# Designing a minibinder for Holo from Actinomycetes

This site on Holo, a protein from Actinomycetes, mixes exposed leucine, valine and isoleucine side chains with hydroxyl groups and charges of both signs. A binder has to cover the nonpolar surface while compensating any polar group that it cuts off from water. All structures and binding effects described here are computed, not measured.

Target sequence: MAIEDGWREVEAWIIDQQDTDSRRAELEPDLDLFETGILTSLQVVELHVVIERAGGQKVDRMQIEPDNFRSLEAIQRKFFPGLLPQASQ

The starting design, a helical minibinder of 94 residues: SDELSEEDEAVLREFERELIAKVRADARRGGIDPDSELFRMMLEELRREIRTPAFKRAFREYRRRGEGIEDLVEIVARLFPEIQKELFRALAAQ

Predicted starting complex, target first:
């Protein structure tokens, strides 16, 4: 799986966690996922497995901290660091 | 259904015991009374959340990968300060 496809898989998984009544098709890169309720802290247990399956960096237990999962930008920067800047996605 | 095997249920109970013990110890080191009513309410909600279908799905995967529950205890304990914020927001909405 190409790293871009893996990142899109993770992004899609996070988008799918939203309530259908107020679902956004896209999320701003710096939107706080915990404060907005889009992601709960316990969902990080599942999310870190999703990241590894999608070909992101192996998630070290020391990296399981809220700030590393607080936004799409944080997750991408920490676990998909080889991803090139994209014009639009 | 999303039921765990009997073995995995036993391991989940062990995980719960170790998690609660660690979270209480961490609270005590941070100067928080782990026997306060609010803290006990937060622990009860944590107990309920680790038994949701979503968590059990992640727990089964964790077990299949051969990873130890000690690491999962550390992971969830690191998330607990944010979990507390989530629980407080839920209580305030009542």
């Amino acid at each position: 799986m190409a790293i871009e496809d893996g990142w899109r898989e993770v992004e899609a998984w996070i988008i799918d966690q939203q309530d259908t009544d107020s679902r956004r098709a896209e999320l701003e890169p710096d939107l706080d996922l915990f404060e907005t309720g889009i992601l709960t802290s316990l969902q990080v247990v599942e999310l870190h497995v999703v990241i590894e399956r999608a070909g992101g960096q192996k998630v070290d237990r020391m990296q399981i901290e809220p700030d590393n999962f607080r936004s799409l930008e944080a997750i991408q920067r920490k676990f998909f660091p080889g991803l090139l800047p994209q014009a639009s996605q | 259904s999303d039921e765990l095997s009997e073995e995995d249920e036993a391991v989940l109970r062990e995980f719960e015991r170790e998690l609660i013990a660690k979270v209480r110890a961490d609270a005590r080191r941070g100067g928080i009374d782990p026997d306060s009513e609010l803290f006990r309410m937060m622990l009860e909600e944590l107990r309920r959340e680790i038994r949701t279908p979503a968590f059990k799905r992640a727990f089964r995967e964790y077990r299949r990968r051969g990873e130890g529950i000690e690491d999962l205890v550390e992971i969830v304990a690191r998330l607990f300060p944010e979990i507390q914020k989530e629980l407080f927001r839920a209580l305030a909405a009542q």

Each trial makes one change to the binder and is compared with the best design so far, initially the starting design.

## The nonpolar patch and neighbouring serine

Binder L72, in helix 4, rests against target V45. What does the larger side chain of L72W do there?

The variant ranks far worse. W72 still touches V45, and binder L46 now reaches target L42. The contacts do not explain so large a drop, though the rigid indole may be hard to fit between the helices.

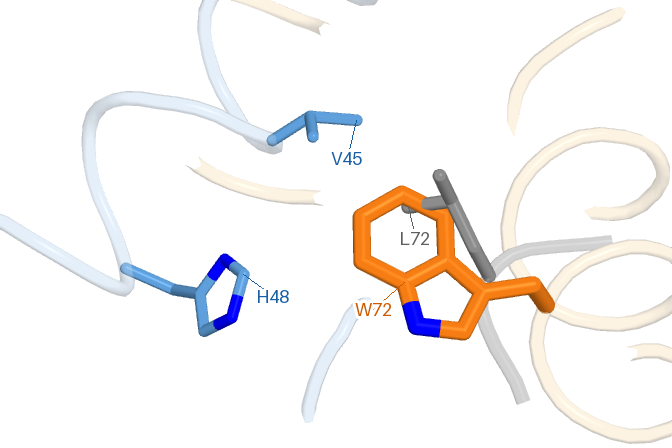
L72W beside target V45 and H48, with the old side chain gray, the new one orange and target residues blue. Throughout, dashed lines are the polar contacts of just the one model drawn; the text counts only contacts that most of the models share.

Binder E86, further along helix 4, lies against target T40 and S41 and hydrogen-bonds to both the side chain and backbone of S41. How does the neutral amide of E86Q compare?

It is predicted to bind worse. Q86 keeps the S41 bonds and adds others to the backbone of target F34 and L39, but the T40 contact goes, as does that of binder L72 with target V45. S41 begins a helix, where exposed backbone NH groups often favor a negative charge, so extra neutral bonds may be a poor substitute.

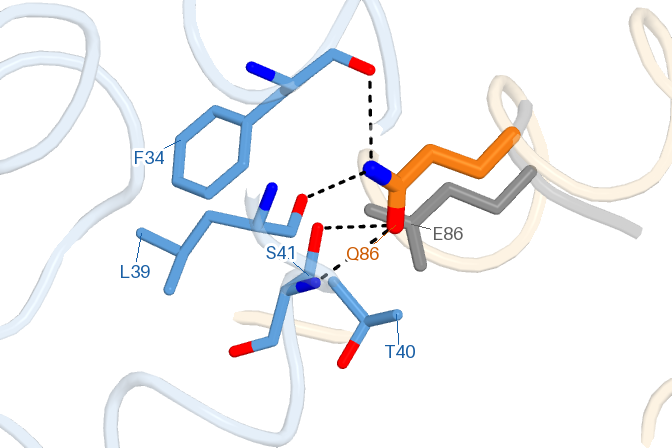
E86Q with target F34, L39, T40 and S41.

In helix 3, binder F55 covers target L42 and V45. What follows when F55Y adds a hydroxyl?

The ranking stays about the same. Y55 covers the same residues, suggesting that the ring does the work. Among small shifts elsewhere, binder R89 loses its salt bridge to target E35. F55 is retained.

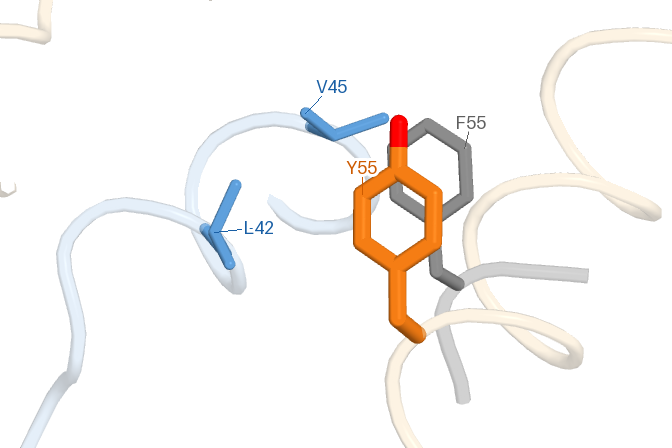
F55Y with target L42 and V45.

## The rim of the interface

Binder E82, in helix 4, touches target F34, S41 and P66 and pairs with R70, but also sits near the like charge of E35. How does E82L fare?

The modelled interaction gets weaker. L82 keeps S41 and P66 but loses F34 and the salt bridge, and binder L72 and R78 each give up a packing contact. These losses apparently outweigh any relief from repulsion.

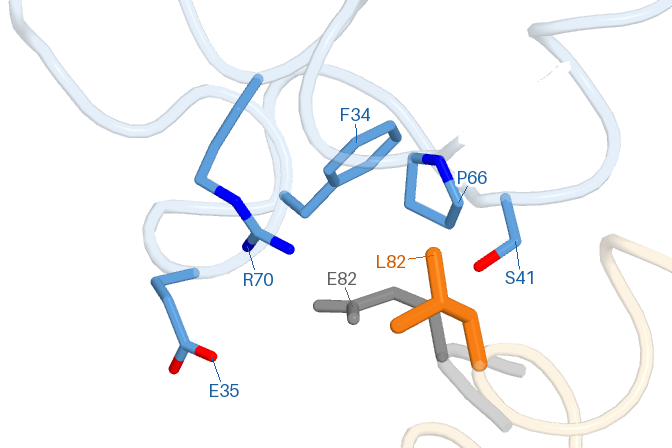
E82L with target F34, E35, S41, P66 and R70.

One turn earlier, binder R78 lies along target M62 and forms a salt bridge with E65. What is the effect of shortening it with R78S?

This change is expected to reduce affinity. S78 only grazes target I64, and both former contacts disappear. Serine is probably too short to engage this loop usefully.

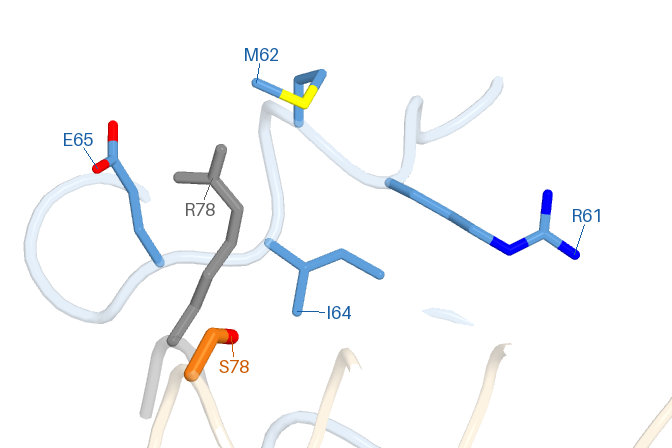
R78S with target R61, M62, I64 and E65.

Binder E49, in helix 2, leans on target L42. What happens when E49Y puts an aromatic ring beside that leucine?

The design ranks worse. Y49 still touches only L42, while binder R78 gains a contact with target I64. The ring finds no new partner, but the contacts give no clear cause for the decline.

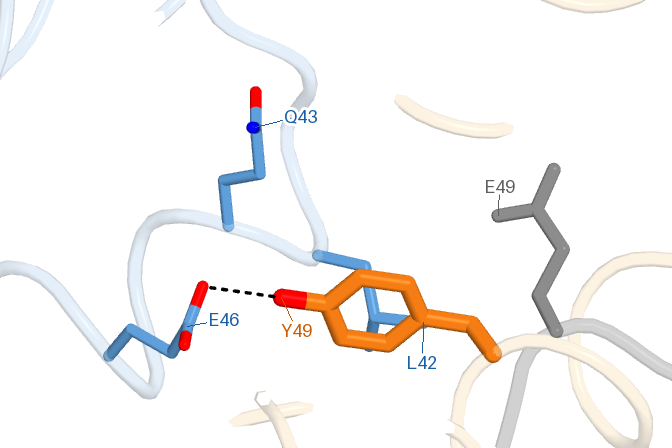
E49Y with target L42, Q43 and E46.

Binder Y62, in helix 3, rests against target H48. How does Y62D, exchanging the ring for a short acid, affect the design?

Predicted binding is worse. D62 makes only faint contact with H48. Binder R65 now hydrogen-bonds to that histidine and binder E67 pairs with target K58, yet these polar gains seem not to replace the ring's broad contact.

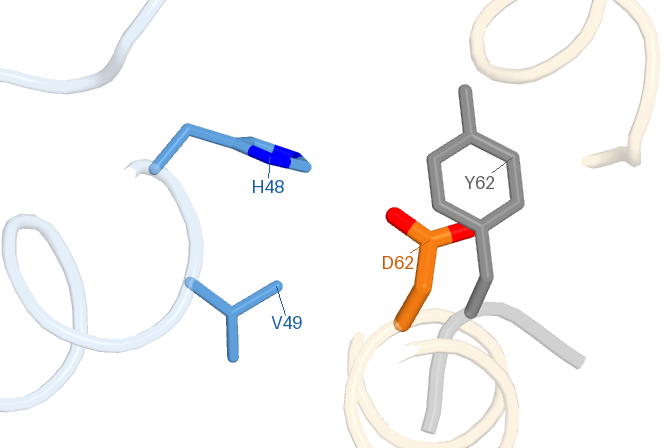
Y62D with target H48 and V49.

## Helix 4 along the target's serine and hydrophobic pocket

The best design so far is still the original, with binder E86 hydrogen-bonded to target S41. What does reversing the charge with E86R do?

It ranks far worse, and the complex can no longer be modelled reliably. Arginine is a bulky, positive hydrogen-bond donor, probably a poor match for a site that presents donors of its own.

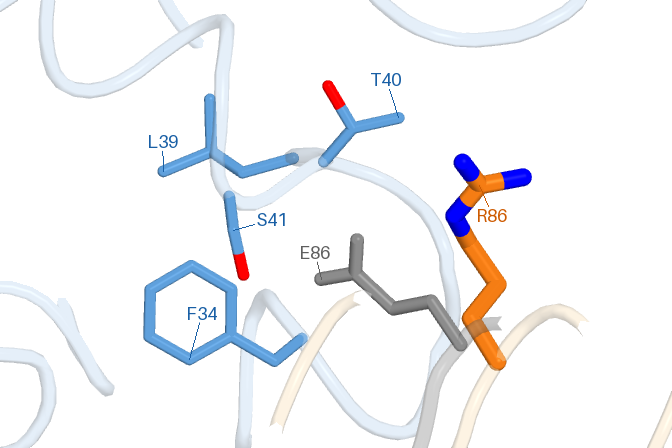
E86R with target F34, L39, T40 and S41.

Binder E86 also has packing contacts with target T40 and S41. How does E86I, with a branched nonpolar side chain, compare?

The modelled interaction is far weaker, with no dependable binding geometry. Isoleucine cannot accept hydrogen bonds, so it would likely leave the polar groups of S41 unsatisfied.

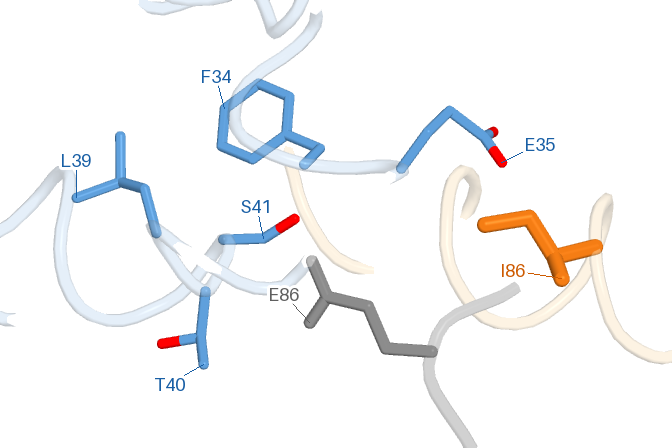
E86I laid onto the earlier design's pose, with target F34, E35, L39, T40 and S41.

Binder I83 sits against target L42. What comes of making it small and polar with I83S?

The ranking is essentially unchanged. S83 forms a backbone hydrogen bond with target S41. Binder F55 and V76 lose touch with L42, and L72 with V45, while binder L79 picks up L42 and E65. This rearrangement may offset the missing isoleucine. The change is not kept.

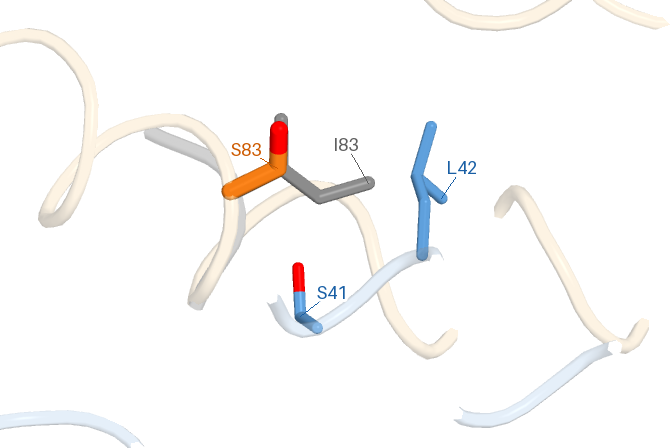
I83S with target S41 and L42.

Binder L79 fits among target S41, V44, I64 and P66. How does its isomer fare in L79I?

The variant is predicted to bind worse. I79 keeps P66 and gains L42, but loses S41, V44 and I64. Branching close to the backbone probably keeps it from reaching into the pocket.

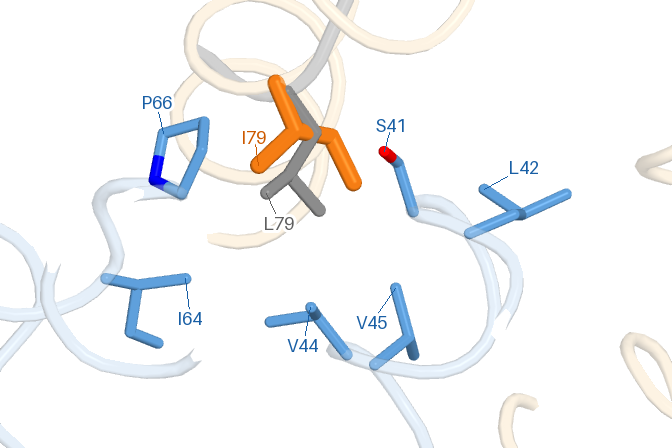
L79I with target S41, L42, V44, V45, I64 and P66.

Leucine branches at the same carbon as glutamate. What does E86L do to the binder's contact with target T40 and S41?

This design ranks far worse, and its placement on the target is uncertain. Across the replacements at 86, the polar amide costs least, while nonpolar and positive side chains cost much more. The pattern suggests a need for a hydrogen-bond acceptor, preferably a negative one.

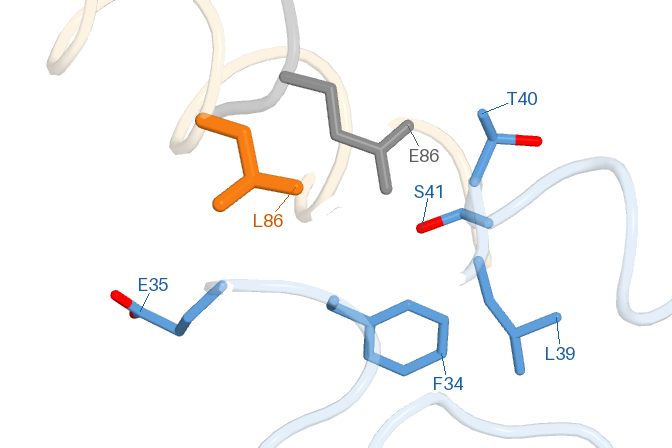
E86L with target F34, E35, L39, T40 and S41.

Back among target S41, V44, I64 and P66, what happens when L79M gives the binder an unbranched side chain?

The change is expected to enhance affinity, and it is carried forward. M79 keeps all of leucine's partners and adds target F34 and E65. Binder E74 gains a contact with target R61 and binder R78 with I64, although the salt bridge from binder R89 to target E35 is lost. Together with the isoleucine result, this suggests that the pocket rewards reach and flexibility.

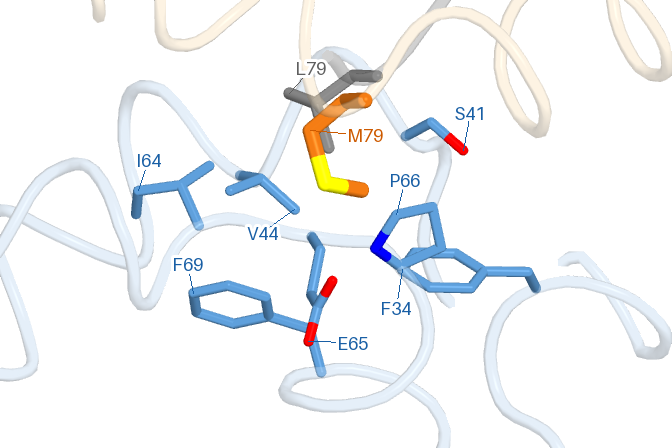
L79M with target F34, S41, V44, I64, E65, P66 and F69.

## Outlying positions and the edge of the nonpolar patch

In the best design so far, which now carries M79, binder R78 touches target M62 and I64 without a salt bridge. What does R78N do here?

Predicted binding hardly moves, and R78 stays. N78 trades the packing for a hydrogen bond to the I64 backbone. Asparagine may reach a partner that serine could not, but the serine trial started from a different design, in which R78 had a salt bridge to lose.

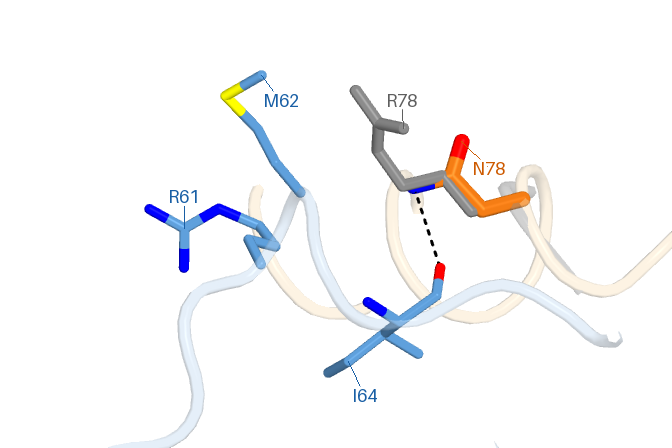
R78N with target R61, M62 and I64.

Binder R65, in helix 3, touches target V49 and pairs with E52. How does R65H fare?

The modelled interaction gets stronger, so H65 joins M79 in the best design so far. It keeps the V49 contact without the salt bridge. Target R53 and K58 are nearby, and a compact, mostly neutral ring may suit those positive surroundings better, though the contacts alone do not settle the reason.

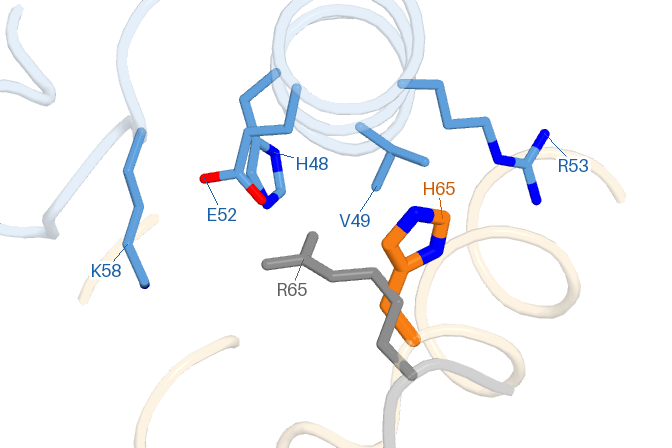
R65H with target H48, V49, E52, R53 and K58.

Binder D8, in helix 1, has no lasting contact with the target. What is the effect of D8E?

The design ranks about the same, and D8 is retained. E8 also stays clear of the target, so the extra methylene presumably has little to act on.

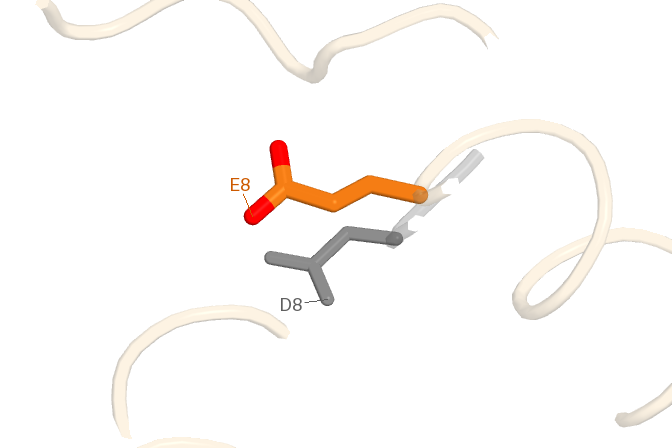
D8E, with no target residue close enough to be drawn.

With M79 and H65 in place, binder I83 touches target S41 and L42. What does I83S do in this setting?

It is predicted to bind far worse and is not kept. S83 touches target F34 instead. Binder L46 and E49 gain contacts with target L42 and T40, respectively, while binder H65 loses V49 and R78 loses M62 and its bond to the R61 backbone. Such scattered differences suggest that the whole binder shifts. The same change was neutral earlier, so its cost appears to depend on how the rest of the interface can adjust.

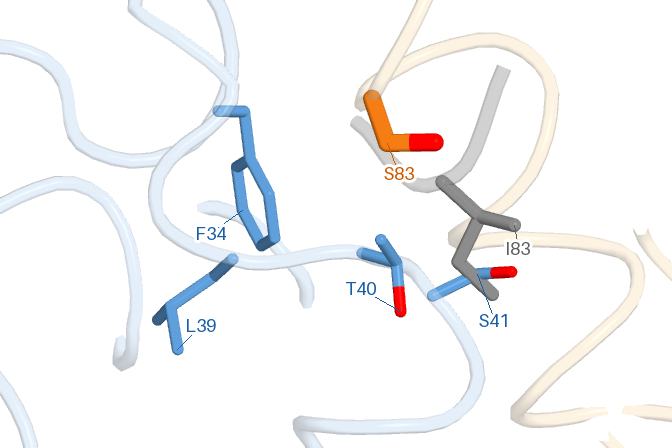
I83S with the old binder laid onto the new pose, beside target F34, L39, T40 and S41.

## What the target wants

The best design overall carries L79M and R65H. It ranks far better than the start, and its interface is predicted with confidence.

Final sequence: SDELSEEDEAVLREFERELIAKVRADARRGGIDPDSELFRMMLEELRREIRTPAFKRAFREYRRHGEGIEDLVEIVARMFPEIQKELFRALAAQ

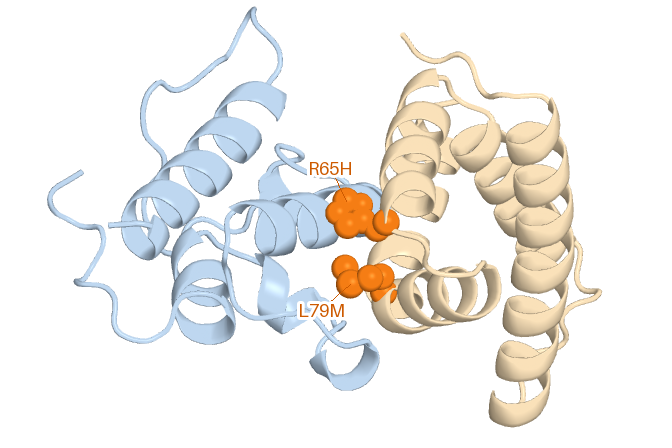
The whole final complex, with the target pale blue, the binder pale orange and the side chains that differ from the start as orange spheres.

The predictions favor a nonpolar centre, with binder F55, A58, L72, V76 and I83 covering target L42 and V45. Position 55 accepts either phenylalanine or tyrosine. Position 79 does best with long, flexible methionine, reaching among target F34, V44, I64 and P66. Beside this centre, binder 86 strongly prefers glutamate, hydrogen-bonded to target S41.

At the rim, the predictions favor tyrosine at binder 62 against target H48, histidine at 65 against V49, and glutamate at 82 paired with R70. Position 78 takes arginine or asparagine along the loop around target I64.

They argue against nonpolar or positive side chains at 86, tryptophan at 72, isoleucine at 79, leucine at 82, tyrosine at 49, aspartate at 62 and serine at 78. Serine at 83 is also best avoided once M79 and H65 are present, a reminder that a change tolerated in one design needs checking again in the next.